Scientist: A tyrosine on a strand near the target's N-terminus lies between a hydrophobic patch and a cluster of arginines. The target is a putative phage metallopeptidase domain-containing protein from Nitrospirota, possibly just one domain of it, and the binder is a 63-residue minibinder.

Target: MGNRYEEAQVDVRTLVGEIVAEFMPELINARIKVLFDVKKRTSRGKIVISRLQKCSDLLRFLTKDETGGGEGYDFILYLDKVTINAVDKDDKVRIIRHQLRHIEVDIETPENPYKIVHPDVRDFFIELELNKQDIRWAERVSEVAASLYEAKTEAEAKL

Starting binder: MTEKELRKEALFEELEELDKALEKKFPNYPDNEGAEELQEYVEELSKFAMENGPEEFIKKYLQ

Computed backbone of the complex, before any changes:
Amino acid sequence: MGNRYEEAQVDVRTLVGEIVAEFMPELINARIKVLFDVKKRTSRGKIVISRLQKCSDLLRFLTKDETGGGEGYDFILYLDKVTINAVDKDDKVRIIRHQLRHIEVDIETPENPYKIVHPDVRDFFIELELNKQDIRWAERVSEVAASLYEAKTEAEAKL
Amino acid sequence: MTEKELRKEALFEELEELDKALEKKFPNYPDNEGAEELQEYVEELSKFAMENGPEEFIKKYLQ
Repeated sequence: MGNRYEEAQVDVRTLVGEIVAEFMPELINARIKVLFDVKKRTSRGKIVISRLQKCSDLLRFLTKDETGGGEGYDFILYLDKVTINAVDKDDKVRIIRHQLRHIEVDIETPENPYKIVHPDVRDFFIELELNKQDIRWAERVSEVAASLYEAKTEAEAKL
Repeated sequence: MTEKELRKEALFEELEELDKALEKKFPNYPDNEGAEELQEYVEELSKFAMENGPEEFIKKYLQ
């Protein structure tokens, strides 16, 4: 049987747990299934190295026996097997941490506390190199924009 | 095959069917941008599959 997915190795699954504990402790209760994708996936001309999927009710049901509380997984983290097995540990951490950063916790909805959000920045390799001495430039510009529009909104409210 | 093993096989088959439905609806999938439309569609697919079973799911979404 030519399955596309397989369960990730124990060392990778353990690393995901270590990354949550160190960098994203708010995710301590999130149940994350880690799968290897054994087939190359391409999107927009680039190899898909990783992706994160929030589990629907069907996927939670299908994984319920794998979790101690019988509630199933909250997310599936997909990692390209060929790539993950080839890169060093620091890059494995970067890949996994980047994907997990997409999870936002909303404590106001405890029955469904997780949602997926967009990254703050989308960029090009050449621009990353050009701006390597000032990695906060995008945040700085975003803060300027937010401040200017807040001032505009307050001025309009006085009318 | 145990009940647990059958459920695991069903999971992997479901993930591949979900891939097909999402690729059909969203040509740039899985270029995931946290899109609300993607998440809403996944929930629609999940509800339909649970209520109607795999034959009706294939008929409605994969033809």

Colleague: That is the target's Tyr5, which meets the binder's first helix. A binder loop then passes the arginines, and a second helix returns by the target's Ser56 and Leu58. Every structure and outcome here is computed, and none is measured.

Scientist: Each step edits the template, meaning the best binder so far. What does Leu18Pro + Glu33Tyr + Ser46Asn do? On the target, Leu18 grazes Gln53, Glu33 pairs with Arg122, and Ser46 hydrogen-bonds to Ser56 and the Leu58 backbone.

Colleague: Predicted affinity decreases sharply, with no reliable pose. A mid-helix proline or the loss of either polar contact could be responsible.

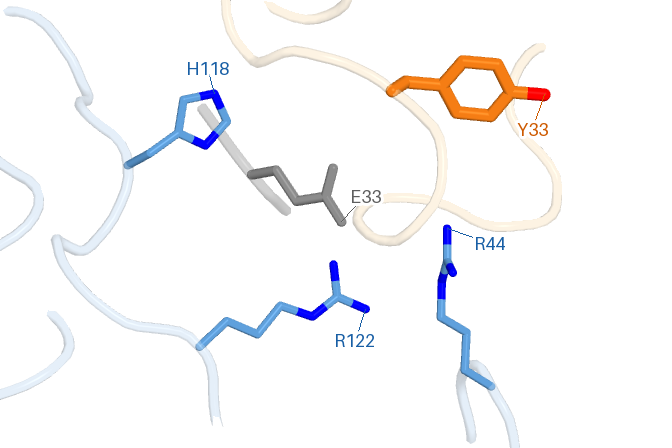
Glu33Tyr laid onto the earlier pose near target Arg44, His118 and Arg122, with the old side chain gray, the new orange and target residues blue. Only one of the repeated predictions is pictured each time, with dashes for its possible hydrogen bonds; the description keeps to bonds found in a majority of the models.

Scientist: And Leu18Ile + Ala35Pro? Ala35, early in the second helix, only brushes the target's His118.

Colleague: The pair ranks far lower. Its placement is uncertain, so contacts cannot explain why.

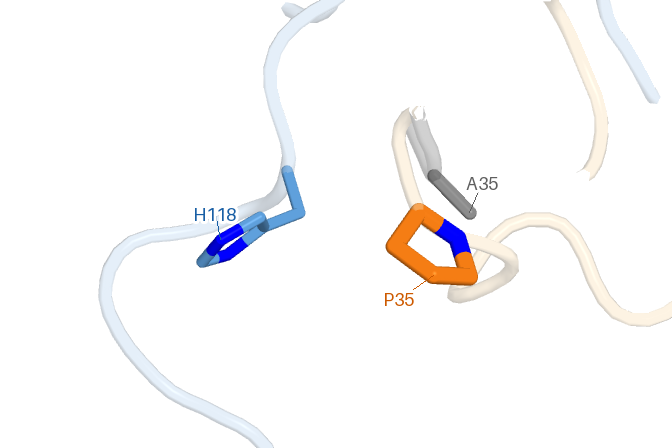
Ala35Pro beside target His118.

Scientist: What about Ala35Pro alone, at that same light contact?

Colleague: It ranks lower, again without a dependable pose. Proline often suits a helix's first turn, but it brings no benefit on this template.

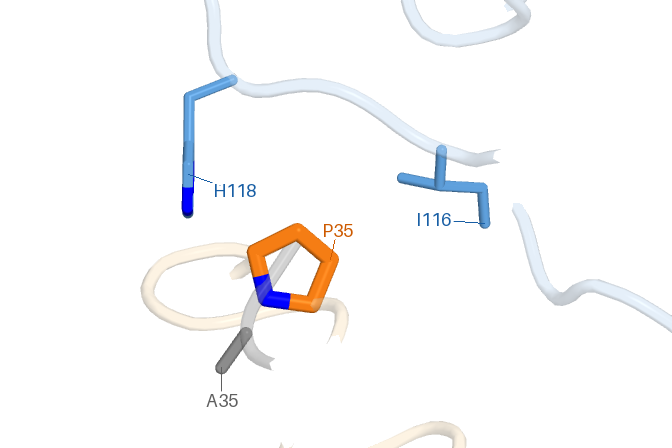
Ala35Pro with target Ile116 and His118.

Scientist: Then Phe12Met + Leu15Phe + Asn28Asp? Phe12 rests on the target's Tyr5 and Leu35, and Leu15 on its Tyr5, Leu59 and Ile76. In the loop, Asn28 meets target Arg44 and bonds through its backbone to Ser43.

Colleague: Predicted affinity decreases greatly, and the binder finds no convincing position. Reshaping two neighboring hydrophobic side chains may spoil the fit around Tyr5, though the loop edit could contribute.

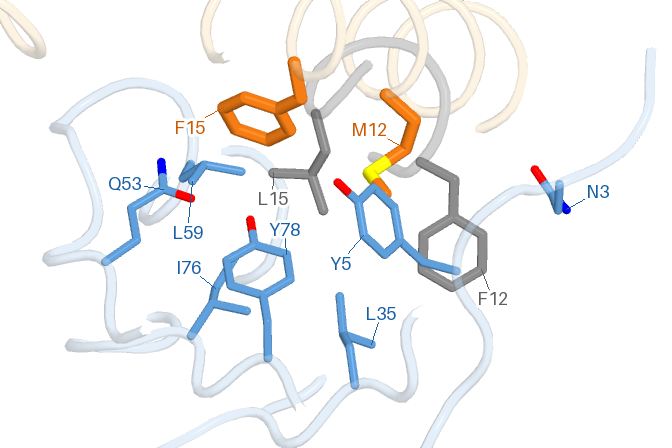
Leu15Phe and Phe12Met among target Tyr5, Leu35, Leu59 and Ile76.

Scientist: How does Lys8Arg + Phe12Trp fare? Lys8 forms a salt bridge with the target's Glu7, beside Phe12's contacts.

Colleague: It ranks much lower, with no trustworthy pose. Arginine preserves the charge, so the bulkier tryptophan is the likelier cause, but it isn't isolated.

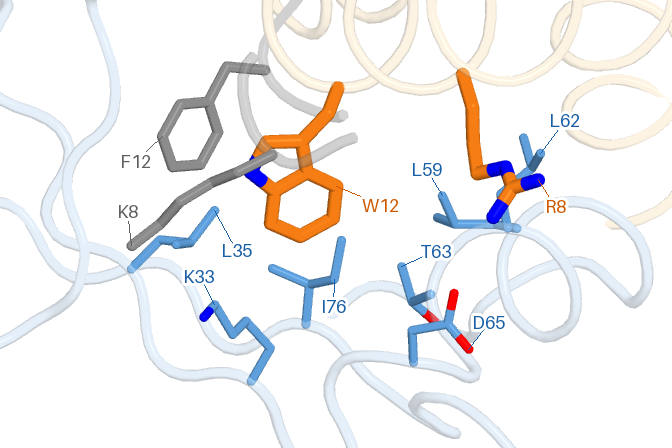
Phe12Trp and Lys8Arg with target residues including Lys33 and Leu35.

Scientist: And Leu18Ile by itself, where leucine skims the target's Gln53?

Colleague: Predicted affinity decreases, and the pose is unresolved. Isoleucine branches close to the backbone and may sit less comfortably in this helix.

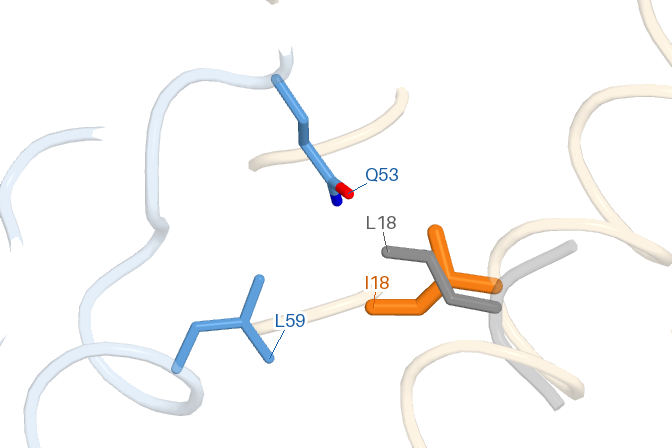
Leu18Ile near target Gln53 and Leu59.

Scientist: What about Glu14Trp + Leu15Ile + Ala35Pro? Glu14 lies against the target's Leu58 and Leu62, Leu15 against its Tyr5, Leu59 and Ile76, and Ala35 by its His118.

Colleague: This ranks far higher and becomes the template. Trp14 covers target Leu58, Leu59 and Leu62, Ile15 touches Tyr5 and Tyr78, and Pro35 meets Ile116 and His118. The binder's Gln39 also reaches target Lys54. An aromatic ring plausibly suits those leucines better than a carboxylate, but the credit is shared. Since Pro35 ranks lower alone, it is either helped or outweighed by its companions.

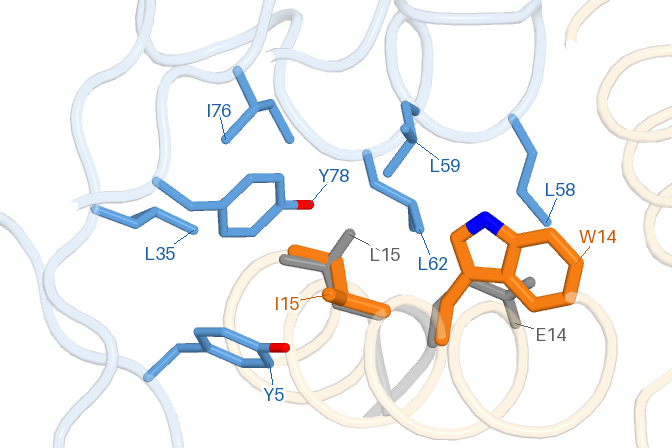
Leu15Ile and Glu14Trp with target Tyr5, Leu58, Leu59, Leu62 and Tyr78.

Scientist: Then Glu9Lys, at a first-helix position with no lasting target contact?

Colleague: Predicted affinity increases, and Lys9 joins the template. It makes no lasting contact either, so the cause is unclear. It might ease repulsion within the glutamate-rich helix.

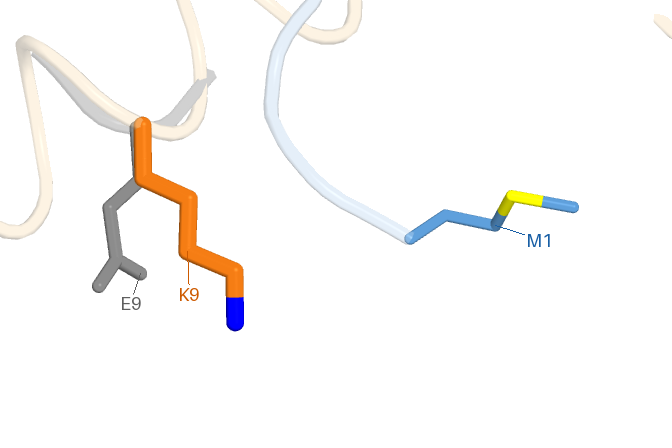
Glu9Lys with target Met1.

Scientist: How about Ile15Leu + Leu22Asp + Tyr29Asn? On the target, Ile15 now touches Tyr5, Leu59 and Tyr78, Leu22 grazes Gln53, and Tyr29 leans on Arg51 and hydrogen-bonds to it.

Colleague: The result ranks far lower, with no settled pose. The starting binder docks with Leu15, so suspicion leans toward the helix-weakening aspartate or the lost tyrosine ring.

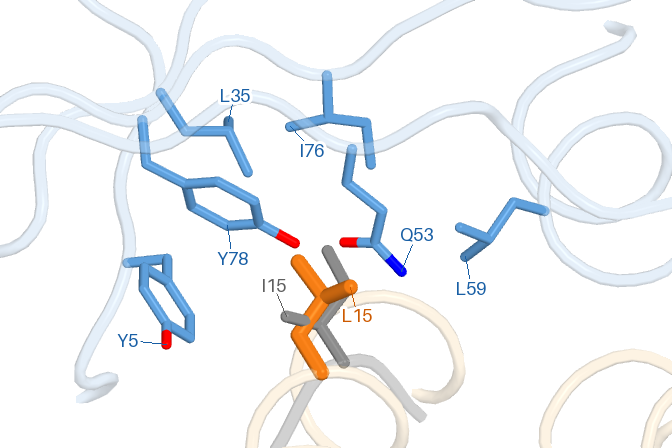
Ile15Leu among target Tyr5, Leu59, Ile76 and Tyr78.

Scientist: And Leu11Met + Glu17Leu? Leu11 sits against the target's Lys33, Leu62 and Thr63, while Glu17 has no regular partner there.

Colleague: It ranks higher, and both edits carry forward. Met11 keeps the same partners, and Leu17 finds none. Elsewhere, binder Lys4 gains contact with target Asp65, and Ile15 with target Ile76. Flexible methionine may let the helix settle better, or leucine may stabilize it.

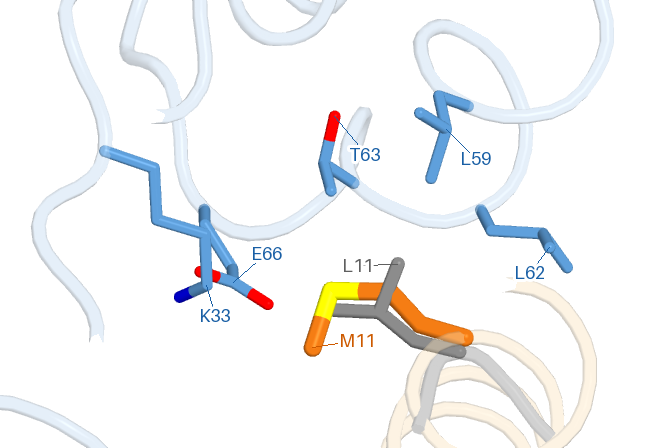
Leu11Met with target Lys33, Leu62 and Thr63.

Scientist: What of Glu16His + Asn28Gln + Glu43Gly? On the target, Glu16 lies along Arg4 and Tyr5 and bonds to the Arg4 backbone, Asn28 holds Ser43 and Arg44, and Glu43 brushes Ser56.

Colleague: There is a large decrease in predicted affinity. His16 reaches only target Met1, Gln28 makes backbone bonds to Ser43 and Arg44, and Gly43 has no steady contact. Despite some new loop contacts, the binder loses its Glu23 salt bridge to Arg41 and its Tyr29 bond to Arg51. Those losses probably matter alongside Glu16's, and glycine may loosen the second helix.

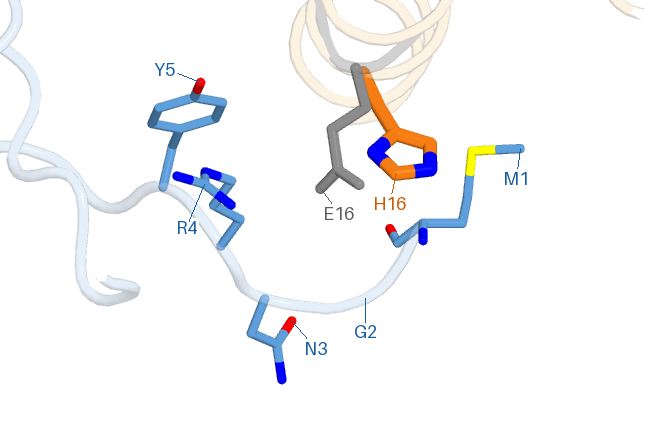
Glu16His beside target Met1, Arg4 and Tyr5.

Scientist: Then Pro30Glu? That loop proline nestles among the target's Arg41, Val48 and Arg51.

Colleague: It ranks lower. Glu30 merely skims target Ser43, Val48 and Arg51, and binder Glu33 loses its hold on target Arg44 and His118. The proline's shape seems more useful here than a complementary charge.

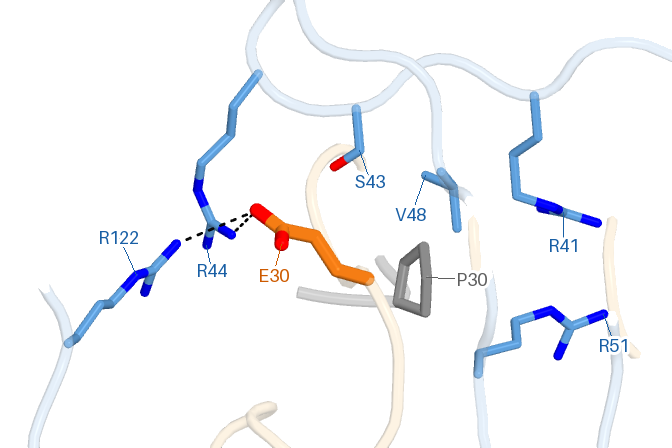
Pro30Glu amid target Arg41, Ser43, Val48 and Arg51.

Scientist: And Pro30Gln, replacing the same ring with a neutral side chain?

Colleague: Predicted affinity decreases too. Gln30 hydrogen-bonds to target Arg41, but binder Tyr29 lets go of Arg51 and Glu33 of His118. Both replacements disturb their neighbors, suggesting that proline organizes the loop.

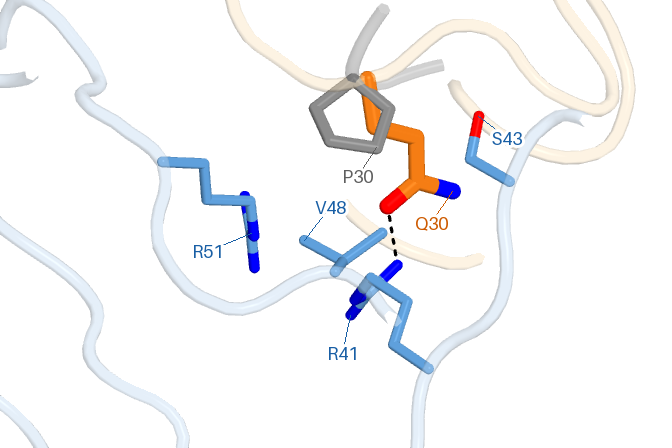
Pro30Gln with target Arg41, Val48 and Arg51.

Scientist: What does Val42Lys do, in the second helix, where valine lightly contacts the target's Ser56?

Colleague: The variant ranks lower. Lys42 bonds to the target's Lys54 backbone, and binder Glu43 to Ser56. However, binder Asn32 and Glu33 lose their backbone bonds to target His118, so the new contacts may come at the loop's expense.

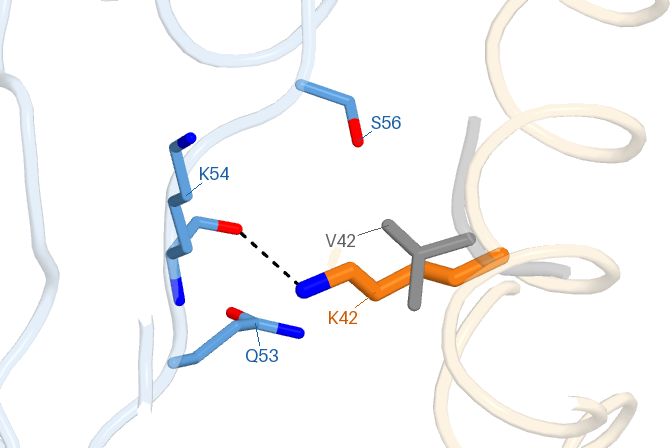
Val42Lys near target Gln53, Lys54 and Ser56.

Scientist: And Phe12Leu? In this template Phe12 spans the target's Tyr5, Glu6 and Leu35.

Colleague: Predicted affinity decreases. Leu12 retains Tyr5 and Leu35 but misses Glu6, while binder Trp14 slips from target Leu59 and Ile15 from Ile76. The flat ring probably helps seat the whole helix.

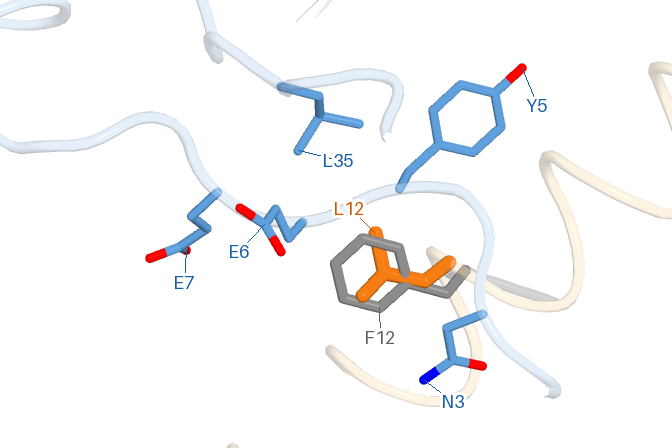
Phe12Leu with target Tyr5, Glu6 and Leu35.

Scientist: How about Phe12Lys + Ile15Asn? Beside Phe12's patch, Ile15 contacts the target's Tyr5, Leu59, Ile76 and Tyr78.

Colleague: This ranks much lower, and no credible pose emerges. Burying charged and polar groups against that hydrophobic surface is likely costly.

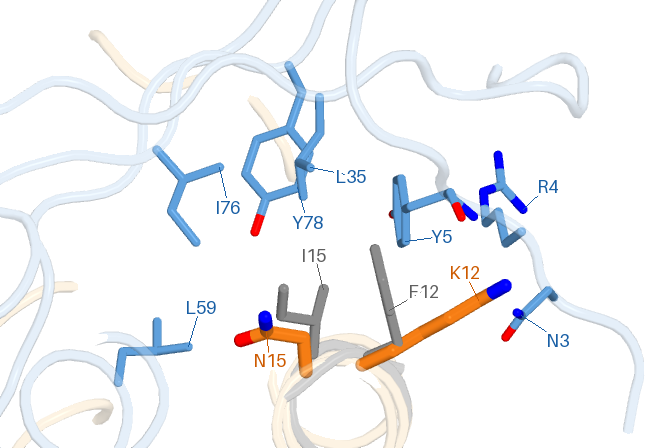
Ile15Asn and Phe12Lys laid onto the earlier pose near target Tyr5, Leu35, Leu59, Ile76 and Tyr78.

Scientist: Then Phe12Met + Asp19Val? Like Phe12, Asp19 touches the target's Tyr5. It also hydrogen-bonds to that tyrosine and forms salt bridges with Arg41 and Arg51.

Colleague: Predicted affinity decreases steeply. Met12 keeps phenylalanine's partners, whereas Val19 only grazes those of aspartate. That points to the lost polar network, although methionine may share the blame.

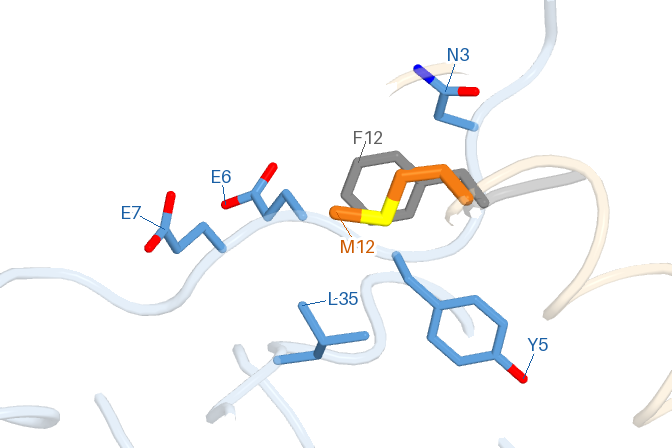
Phe12Met with target Tyr5, Glu6 and Leu35.

Scientist: And Asn28Ile + Glu33Ser? On the target, Asn28 engages Ser43 and Arg44, while Glu33 pairs with Arg44 and bonds through its backbone to His118.

Colleague: The pair ranks lower. Ile28 keeps the Ser43 bond and rests on target Arg41 and Val48, and Ser33 bonds to Arg122. Those contacts apparently don't repay losing Glu33's salt bridge and binder Tyr29's bond to Arg51.

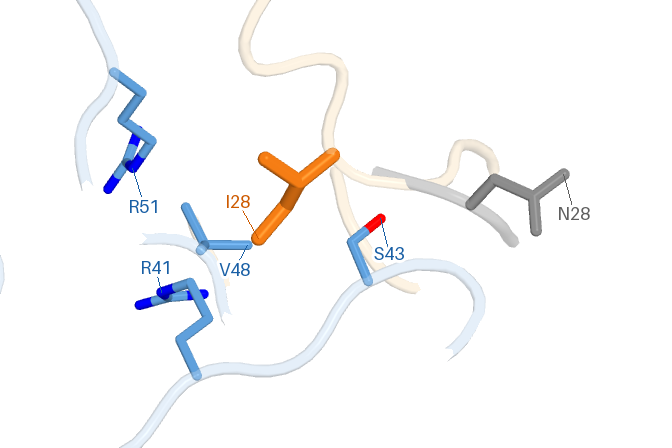
Asn28Ile near target Arg41, Ser43, Val48 and Arg51, with the old binder laid onto the new pose.

Scientist: What about Asn28His + Ala49Val? Asn28 has those same partners, and Ala49 just reaches the target's Leu58.

Colleague: Predicted affinity is essentially unchanged, so the template stays. His28 preserves both contacts, perhaps because the Ser43 bond uses its backbone, and Val49 still only brushes Leu58. Binder Ser46 loses its bond to Leu58 and Met50 its contact with target Asp57, at no evident net cost.

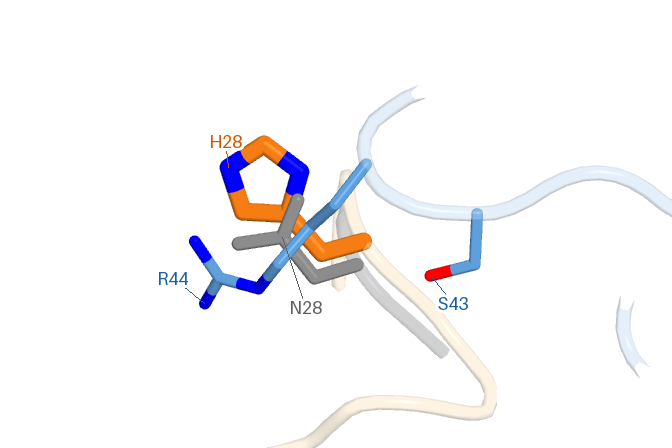
Asn28His beside target Ser43 and Arg44.

Scientist: Which design is best overall?

Colleague: The one carrying Glu9Lys + Leu11Met + Glu14Trp + Leu15Ile + Glu17Leu + Ala35Pro. It ranks far higher than the start, and its interface is predicted with confidence.

Final binder: MTEKELRKKAMFEWIELLDKALEKKFPNYPDNEGPEELQEYVEELSKFAMENGPEEFIKKYLQ

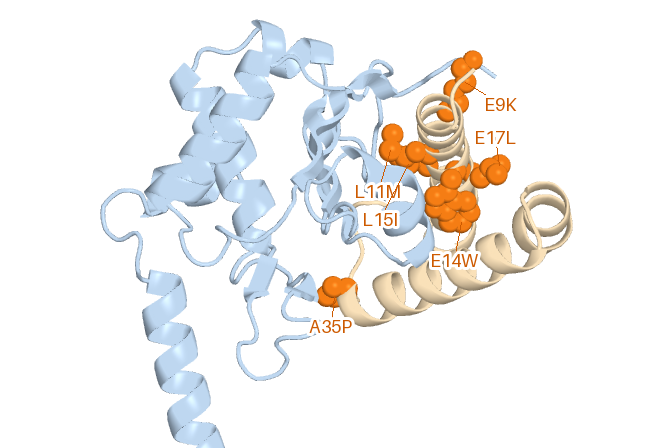
The whole final complex, with the target pale blue, the binder pale orange and side chains that differ from the start as orange spheres.

Scientist: So what does this target want from a binder?

Colleague: The predictions favor a hydrophobic face on the first helix. Phe12 lies over the target's Tyr5 and Leu35, Trp14 over its three leucines, Ile15 by its Ile76 and Tyr78, and Met11 by its Leu62 and Thr63. Of these, only Phe12 is tested alone.

Beside that face, they favor acidic binder residues: Glu16 at the target's Arg4 backbone, Asp19 linking Tyr5 to Arg41 and Arg51, Glu23 at Arg41, and Glu33 at Arg44. The binder's loop does best with rigid Pro30 and aromatic Tyr29 against the arginines, and with backbone bonds to target His118. Binder position 28 appears to accept histidine, and position 9 favors lysine over glutamate despite making no steady contact.

They disfavor polar side chains in the hydrophobic face, replacing Phe12 or Pro30, isoleucine or proline at position 18, and gaining a hydrogen bond at the price of the loop's existing contacts.